# Side-chain swaps in an antibody against TFIIIB

The patch of transcription initiation factor TFIIIB that this antibody covered centred on a hydrophobic strand, flanked by loops and charged side chains. The binder was an Fv, the paired variable domains of a heavy and a light chain. All structures and outcomes described here came from computation, and none was measured in a laboratory.

Target sequence: MKKSGKCPKCGSDNILFIPGKVGAYGAGNNIPIGLTTLSSILVERYVCCKCGFSEEWVDISDIEKLEKKYGK

Starting antibody: VH: QVQLVQSGGGVVQPRRSLRLSCAASGFTSSNFDDHWVRQAPGKGLEWVAVIIDDGGNEYYADSVKGRFTVSRDNSKNTLYLQMNSLRAEDTSVYYCARMFDLPVIRINNPHYSDTWGQGTLVTVSS VL: QPVLTQPPSASGSPGQRVTISCSGSSSNFGLYGINWYQQLPGTAPKLLIYSFYFRPSGVPDRFSGSKSGTSASLAISGLQSEDEAVYYCAAERDTGNDILVFGGGTKLTVL

The two are predicted to dock like this:
């Protein structure tokens, strides 16, 4: 979805993008890695409107933070 | 074609008032937020105000809150900025801009773009 | 209020690739995404990139946007003399007090 602009399951180009977000009470698409929402890693979501298949993406620059917190 | 045409600028003394107008034409959608953005001579862009929804919600930058009022007359397709208690630091080119309100984005949308007016100079000097 | 930091200037020769950065000061950087605007001398800003990545209709594909952490980048490949302008990043609509925030702008000079 992210690179192709198309659903890998059904081929539809009717794709919605939902940006990563951290809102009140930790709302939005994110992964917590610390004591506050300010340290959370944003997660992007792509949704196929035809078949419902979706993907999530984390910035490659945030992978080191994820591994440090959860990868041991 | 979509277009925003601005009017109402000029030179005015401090503590006086001025109303800017921004006439919209060619728009077929109602899913816009209308913004005012200003630019002081030789400076960058500064957001001023927005009117959201069908005119039920307005928000202002702290620098203009209580002095400026944004409004929209849908029967005339016109956006207004009422500027009261003008100060020298309000001297700027004022732009109106019509932007999509898109918390969720259709990535293959061939019609997505924002639209800006041509700019109107407001000079506040004694 | 969120602050968007851009280098004040950038330069490149015709045909080269130039990258302009936009950095946030906190993890709430770009809650709804980062837009990029081009302002040619004496004209209104023009949208080049919305939501970090996406080009509006009519914007050439030599303009591209990317995101890494709390930083966004505008890349201009195949640099042309008409690309000489000021480029602004902006954080769109946010749940805080600021609805739209602009970076300080980057003046691009084409050598």
């Amino acid at each position: 979805m992210k690179k192709s602009g198309k659903c890998p399951k059904c081929g539809s180009d009717n794709i919605l993008f939902i940006p990563g977000k951290v809102g009140a009470y930790g709302a939005g698409n994110n992964i917590p890695i610390g004591l506050t929402t300010l340290s959370s890693i944003l997660v992007e979501r792509y949704v196929c409107c035809k078949c419902g298949f979706s993907e999530e993406w984390v910035d490659i620059s945030d992978i080191e933070k994820l591994e440090k917190k959860y990868g041991k | 074609q979509v277009q925003l045409v601005q009017s109402g600028g000029g030179v005015v003394q401090p503590r006086r008032s001025l109303r800017l107008s921004c006439a919209a034409s060619g728009f077929t959608s109602s899913n816009f937020d209308d913004h005012w953005v200003r630019q002081a001579p030789g400076k960058g862009l500064e957001w001023v105000a927005v009117i959201i929804d069908d005119g039920g919600n307005e928000y202002y930058a702290d620098s203009v809150k209580g002095r400026f009022t944004v409004s929209r007359d849908n029967s005339k397709n016109t956006l207004y900025l009422q500027m009261n208690s003008l100060r020298a630091e309000d001297t700027s080119v004022y732009y109106c801009a019509r932007m999509f309100d898109l918390p969720v984005i259709r990535i293959n949308n061939p019609h997505y773009s924002d639209t800006w007016g041509q700019g109107t100079l407001v000079t506040v000097s004694s | 209020q969120p602050v968007l930091t851009q280098p004040p200037s950038a330069s490149g020769s015709p045909g080269q690739r130039v990258t302009i950065s936009c950095s946030g000061s906190s993890s709430n950087f770009g809650l709804y995404g980062i837009n990029w605007y081009q302002q040619l001398p004496g004209t209104a800003p023009k949208l080049l990139i919305y939501s970090f990545y996406f080009r509006p209709s009519g914007v050439p594909d030599r303009f591209s946007g990317s995101k890494s952490g709390t930083s966004a980048s505008l890349a201009i490949s195949g640099l042309q003399s008409e690309d000489e302008a000021v480029y602004y990043c902006a954080a769109e609509r946010d749940t805080g007090n600021d609805i739209l925030v602009f970076g300080g702008g980057t003046k691009l000079t084409v050598l």

Numbering runs sequentially along each chain, and antibody residues are marked heavy or light.

At the start, the third heavy-chain binding loop, CDR-H3, lay along target residues 15 to 18. Heavy Ile105 and Ile107 made backbone hydrogen bonds to that strand, and light Tyr53 and Phe54 rested against its Phe17. Farther out, light Lys67 formed a salt bridge with target Asp59. Each design was built on the best design so far and compared with it.

## Heavy arginine 106 to lysine, light phenylalanine 52 to aspartate

This pair was predicted to impair binding severely. Heavy Arg106 had hydrogen-bonded to target Asn14 and leaned on Leu16, while light Phe52 grazed target Glu44. An aspartate near that glutamate might be repelled, but the new complex could not be modelled reliably, and neither swap could be singled out.

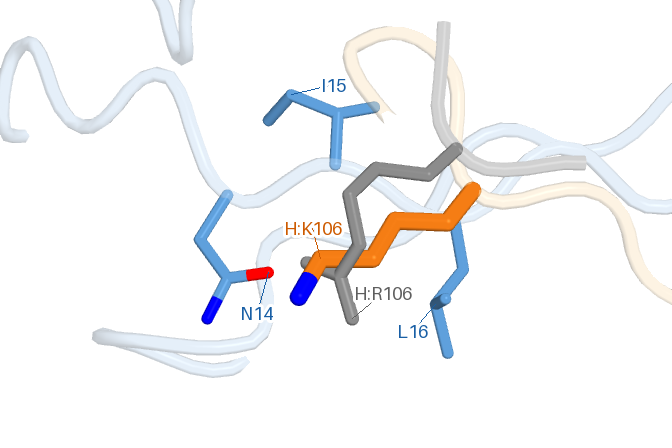
Heavy arginine 106 to lysine beside target Asn14, Ile15 and Leu16, with the old side chain gray, the new one orange and the target blue. Dashes in these pictures mark polar contacts in a single prediction; the text counts only contacts that most of the models share.

## Heavy proline 103 to leucine, light leucine 31 to isoleucine, light tyrosine 53 to glutamate

These swaps were predicted to be deleterious. Heavy Pro103 and light Leu31 had only brushed the target, whereas light Tyr53 lay against target Phe17 and hydrogen-bonded to Glu44. Facing that acid with another was plausibly costly, though the antibody's new placement was too uncertain to tell.

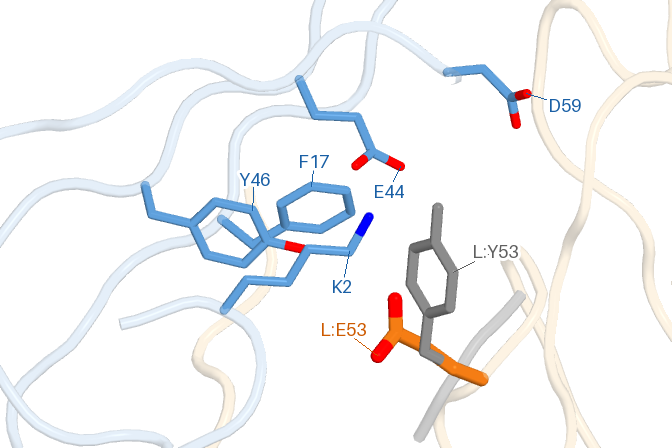
Light tyrosine 53 to glutamate, with target Phe17, Glu44 and Tyr46.

## Heavy proline 103 to aspartate, isoleucine 105 to phenylalanine and arginine 106 to tyrosine

Together, these three were predicted to improve binding greatly, and all were carried forward. Heavy Asp103 formed a salt bridge with target Lys21, which the proline could not do. Heavy Phe105 kept the backbone bond and packing with target Phe17, now with a ring of its own. Heavy Tyr106 traded the hydrogen bond to target Asn14 for packing and stayed against Leu16.

Elsewhere, heavy Ile107 gained contact with target Gly5, and light Tyr32 moved its hydrogen bond from target Lys21 to the Val22 backbone. Aromatic rings probably suited the hydrophobic strand, but this design alone could not divide the credit.

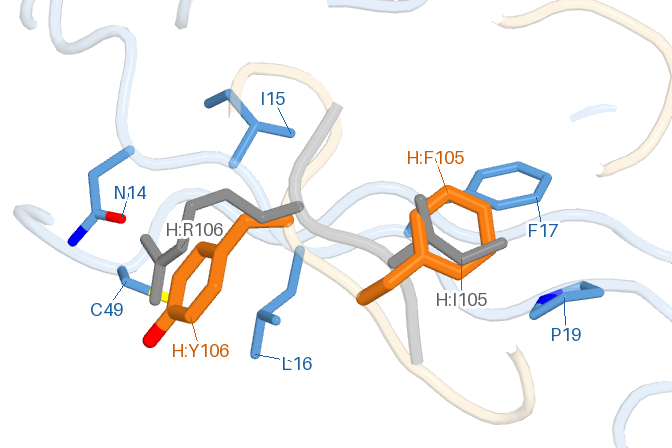
Heavy arginine 106 to tyrosine and isoleucine 105 to phenylalanine, along target Asn14 to Phe17.

## Heavy phenylalanine 105 to leucine, heavy isoleucine 107 to leucine, light phenylalanine 54 to isoleucine

This combination was predicted to be strongly deleterious. All three original side chains had touched target Phe17, and no trustworthy arrangement emerged without them. Since the replacements were also hydrophobic, shape seemed to matter around that ring.

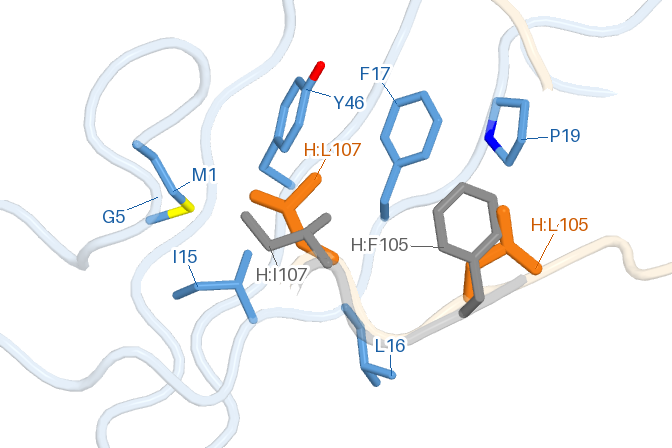
Heavy isoleucine 107 to leucine and phenylalanine 105 to leucine, near target Gly5, Ile15 and Phe17.

## Light tyrosine 32 to serine

Serine here was predicted to be neutral and was not kept. Light Tyr32 had rested on target Lys21, Val22 and Leu42 and bonded to the Val22 backbone, while serine made no lasting contact. Either those interactions were worth little, or new packing between light Phe54 and target Tyr46 offset their loss.

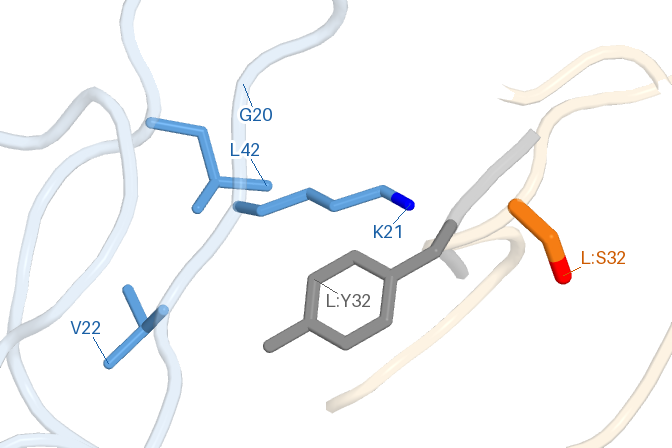
Light tyrosine 32 to serine, with target Lys21, Val22 and Leu42.

## Light aspartate 94 to asparagine

Removing this charge left predicted binding about the same, so the aspartate stayed. It had only skimmed target Lys21, Val22 and Gly23, and asparagine found no steady partner. Nearby, light Leu31 gained contact with target Leu42 and light Tyr32 lost its hydrogen bond. The position appeared peripheral.

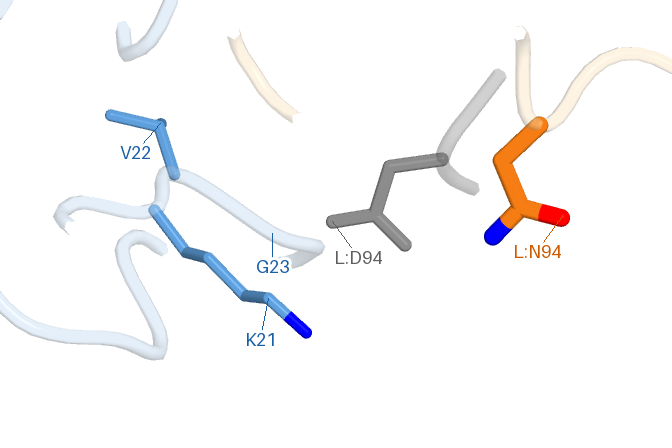
Light aspartate 94 to asparagine, near target Lys21, Val22 and Gly23.

## Light glycine 30 to arginine

The arginine was predicted to be beneficial and joined the best design so far. Where glycine had made no stable contact, light Arg30 lay against target Val22, Leu38 and Leu42 and hydrogen-bonded to the backbone of Thr37, Leu38 and Ser40. Both parts of arginine probably helped: its hydrocarbon stem can cover nonpolar side chains while its tip donates hydrogen bonds to carbonyls. Light Phe54 also met target Tyr46, as it had in the two neutral designs.

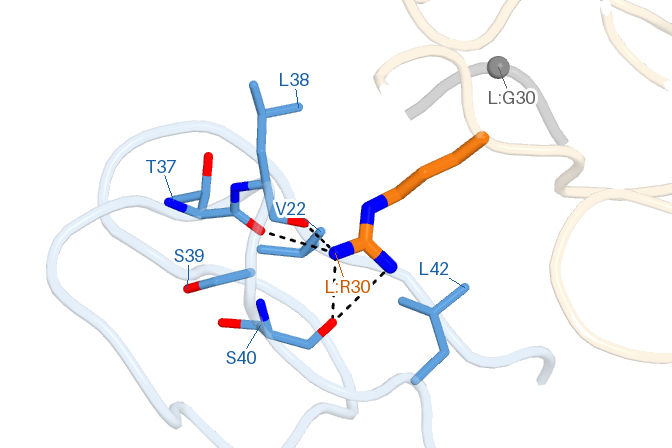
Light glycine 30 to arginine, among target Val22, Thr37, Leu38, Ser40 and Leu42.

## Heavy tyrosine 106 to methionine

This swap was predicted to be neutral, and tyrosine remained. The ring had covered target Asn14 and Leu16; methionine reached both, plus Ile15 and Cys49, while some packing was lost elsewhere. A flexible nonpolar chain could apparently stand in for the ring here.

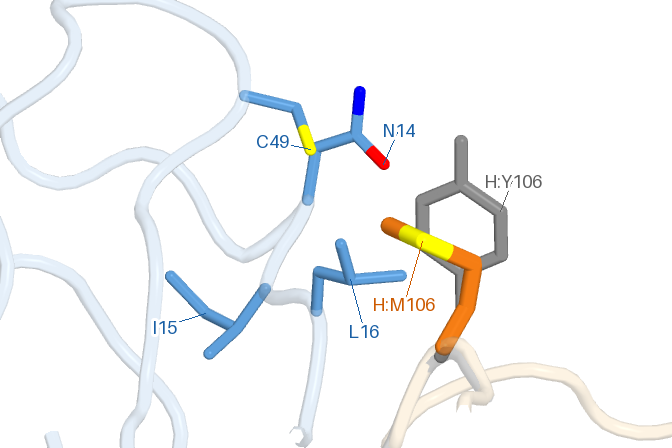
Heavy tyrosine 106 to methionine, with target Asn14, Ile15, Leu16 and Cys49.

## Heavy phenylalanine 105 to threonine and tyrosine 106 to phenylalanine

These two were predicted to impair binding sharply. Heavy Phe106 packed much as tyrosine had, adding target Cys49, and heavy Thr105 still bonded to and touched target Phe17. However, light Arg30 lost its packing against target Val22 and Leu38, and light Phe54 left target Tyr46, although other light-chain contacts formed. The smaller, polar threonine was the likelier cause, but it was not tested alone.

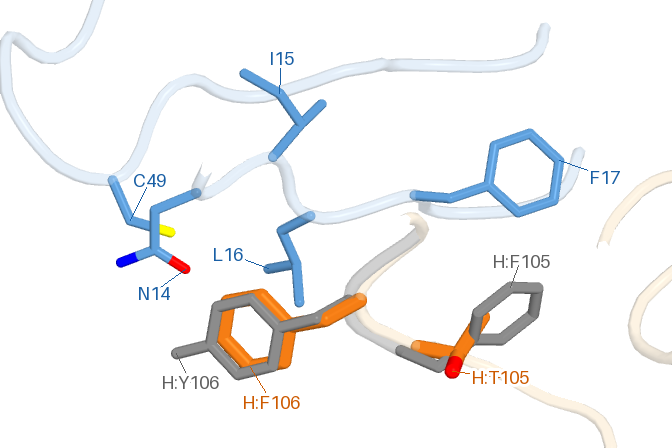
Heavy tyrosine 106 to phenylalanine and phenylalanine 105 to threonine, beside target Asn14, Leu16, Phe17 and Cys49.

## Heavy aspartate 103 to glycine

Glycine was predicted to be neutral and was not adopted. The salt bridge to target Lys21 vanished, leaving only glancing contact with target Phe17 and Pro19. That suggested the bridge contributed little, as is common for charge pairs that compete with water.

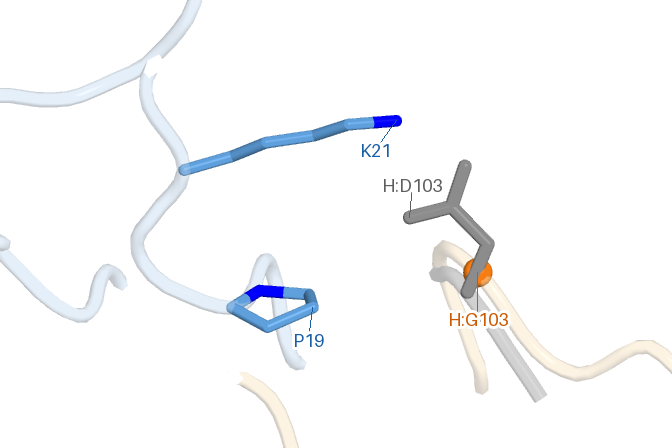
Heavy aspartate 103 to glycine, near target Pro19 and Lys21.

## Heavy phenylalanine 105 to methionine

On its own, this swap was predicted to be highly deleterious. Methionine preserved the backbone bond to target Phe17 but no longer packed against it. Heavy Val104 also lost target Ile18, and light Asn28 and Arg30 lost their packing on target Leu38. New contacts from light Tyr53 and Lys67 did not compensate, suggesting that the ring at heavy 105 helped seat both chains.

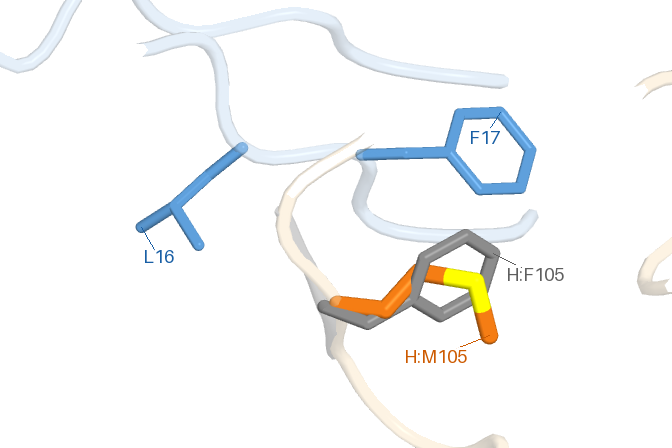
Heavy phenylalanine 105 to methionine, beside target Leu16 and Phe17.

## Heavy valine 104 to lysine, light arginine 30 to asparagine, light tyrosine 32 to tryptophan

The trio was predicted to impair binding greatly. Heavy Val104 had sat against target Leu16 and Ile18, but lysine scarcely reached Leu16. Light Asn30 gave up the arginine's network for a faint touch on target Leu42, and light Trp32 merely grazed target Lys21, where tyrosine had packed. The antibody also shifted on the target, so no one swap could be blamed.

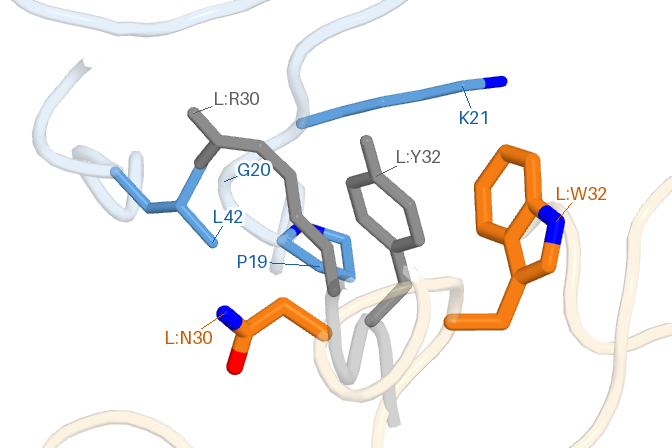
Light arginine 30 to asparagine and tyrosine 32 to tryptophan near target Lys21 and Leu42, with the old binder overlaid on the new pose.

## Heavy tyrosine 106 to glutamate

An acid at this position was predicted to be strongly deleterious. Tyrosine's packing on target Asn14 and Leu16 dwindled to marginal contact, and light Asn28 parted from target Leu38. Because methionine had been tolerated, the likely problem was a negative charge over a largely nonpolar surface, more than the missing ring.

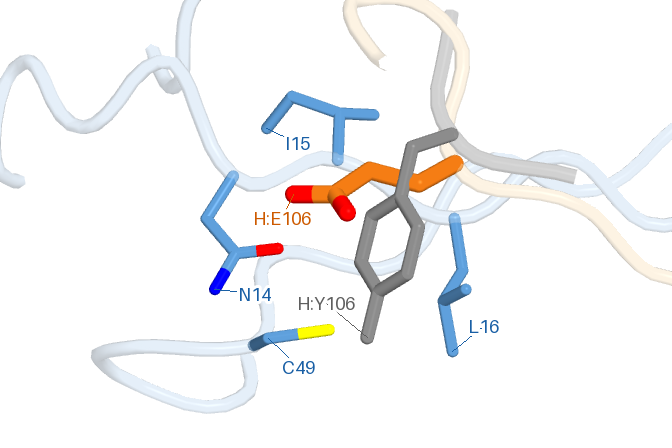
Heavy tyrosine 106 to glutamate, with target Asn14, Ile15, Leu16 and Cys49.

## Heavy asparagine 108 to threonine

Threonine was predicted to impair binding. Heavy Asn108 had hydrogen-bonded to the backbone of both target Gly5 and Asp13, and threonine held only Asp13. Its hydroxyl presumably could not span two partners as the longer amide did.

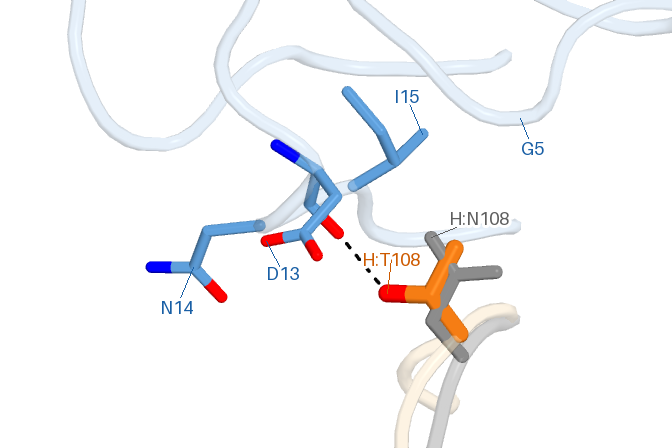
Heavy asparagine 108 to threonine, near target Gly5 and Asp13.

## Light phenylalanine 54 to tyrosine

Adding this one hydroxyl was predicted to impair binding severely. The ring still met target Phe17, but its packing against target Tyr46 became a hydrogen bond, and light Arg30 lost contact with target Val22. The hydroxyl may have crowded a snug site or been costly to remove from water, though the contacts did not fully explain so large an effect.

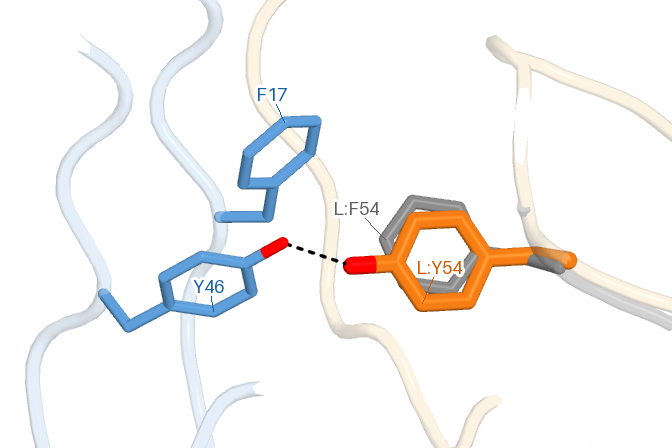
Light phenylalanine 54 to tyrosine, with target Phe17 and Tyr46.

## Heavy isoleucine 52 to glutamine and tyrosine 112 to asparagine

This pair was predicted to be beneficial, and both swaps entered the best design so far. Neither position touched the target consistently before or after, and heavy Ile107 lost a contact with target Tyr46. The contacts therefore did not explain the gain; an indirect effect on loop shape was one possibility.

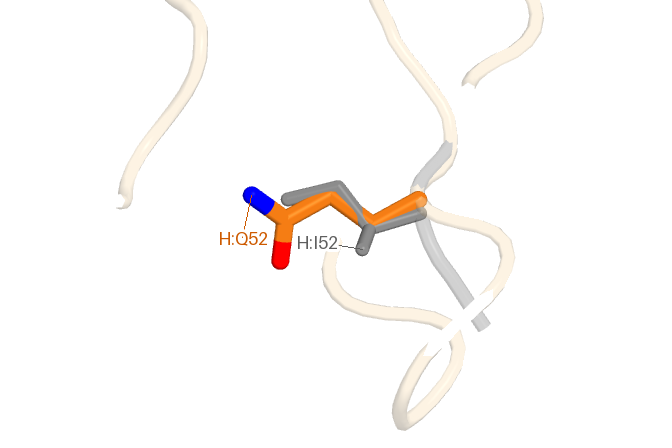
Heavy isoleucine 52 to glutamine, with no target residue close enough to draw.

## Heavy aspartate 103 to glutamate and phenylalanine 105 to isoleucine

These swaps were predicted to be highly deleterious. Heavy Glu103 retained the salt bridge to target Lys21, and heavy Ile105 kept the bond and packing with target Phe17. Their neighbours loosened, however: heavy Val104 lost target Ile18, and heavy Tyr106 lost target Asn14 and Cys49. This fitted a need for the ring at heavy 105, without excluding a cost from the glutamate.

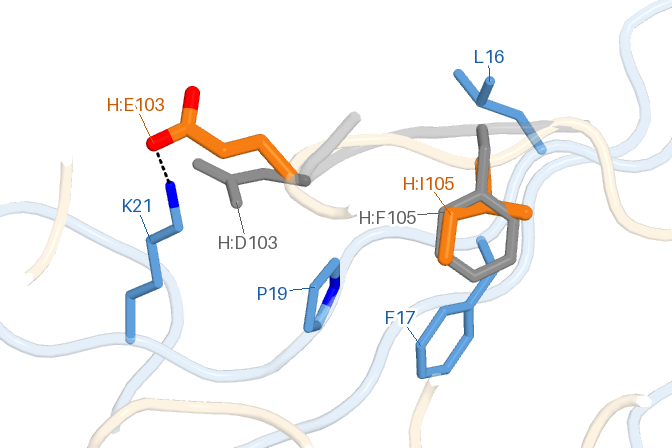
Heavy phenylalanine 105 to isoleucine and aspartate 103 to glutamate, beside target Phe17, Pro19 and Lys21.

## The resulting antibody

The best design overall carried heavy Gln52, Asp103, Phe105, Tyr106 and Asn112, together with light Arg30. These swaps were predicted to improve binding greatly over the start, and the interface was modelled with confidence.

Final sequence: VH: QVQLVQSGGGVVQPRRSLRLSCAASGFTSSNFDDHWVRQAPGKGLEWVAVIQDDGGNEYYADSVKGRFTVSRDNSKNTLYLQMNSLRAEDTSVYYCARMFDLDVFYINNPHNSDTWGQGTLVTVSS VL: QPVLTQPPSASGSPGQRVTISCSGSSSNFRLYGINWYQQLPGTAPKLLIYSFYFRPSGVPDRFSGSKSGTSASLAISGLQSEDEAVYYCAAERDTGNDILVFGGGTKLTVL

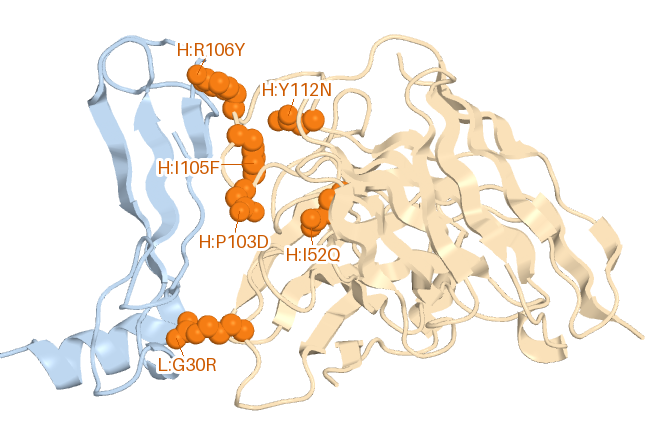
The whole final complex, with the target pale blue, the antibody pale orange and the side chains that differ from the start as orange spheres.

## What this target wanted from a binder

The predictions favored a CDR-H3 paired backbone to backbone with the target strand, and closely fitted hydrophobic side chains around target Phe17: heavy Phe105, heavy Ile107 and light Phe54. Every design that replaced either phenylalanine fared far worse. Along the strand, they favored tyrosine or methionine at heavy 106 over target Leu16, and asparagine at heavy 108 to bridge two backbone sites. Arginine at light 30 added a further anchor around target Leu38.

Heavy Val104 and light Tyr53 also looked worth keeping, although, like heavy Ile107, they were changed only alongside other residues. Heavy 103, light 32 and light 94 each tolerated a swap that shed contacts, and the polar pair at heavy 52 and 112 helped for unexplained reasons.

The predictions argued against an acid at heavy 106 and a hydroxyl on light Phe54, and more tentatively against lysine at heavy 104 or acids facing target Glu44. Around target Phe17, even chemically modest swaps carried large predicted costs, so the precise shape of a side chain appeared to matter as much as its hydrophobicity.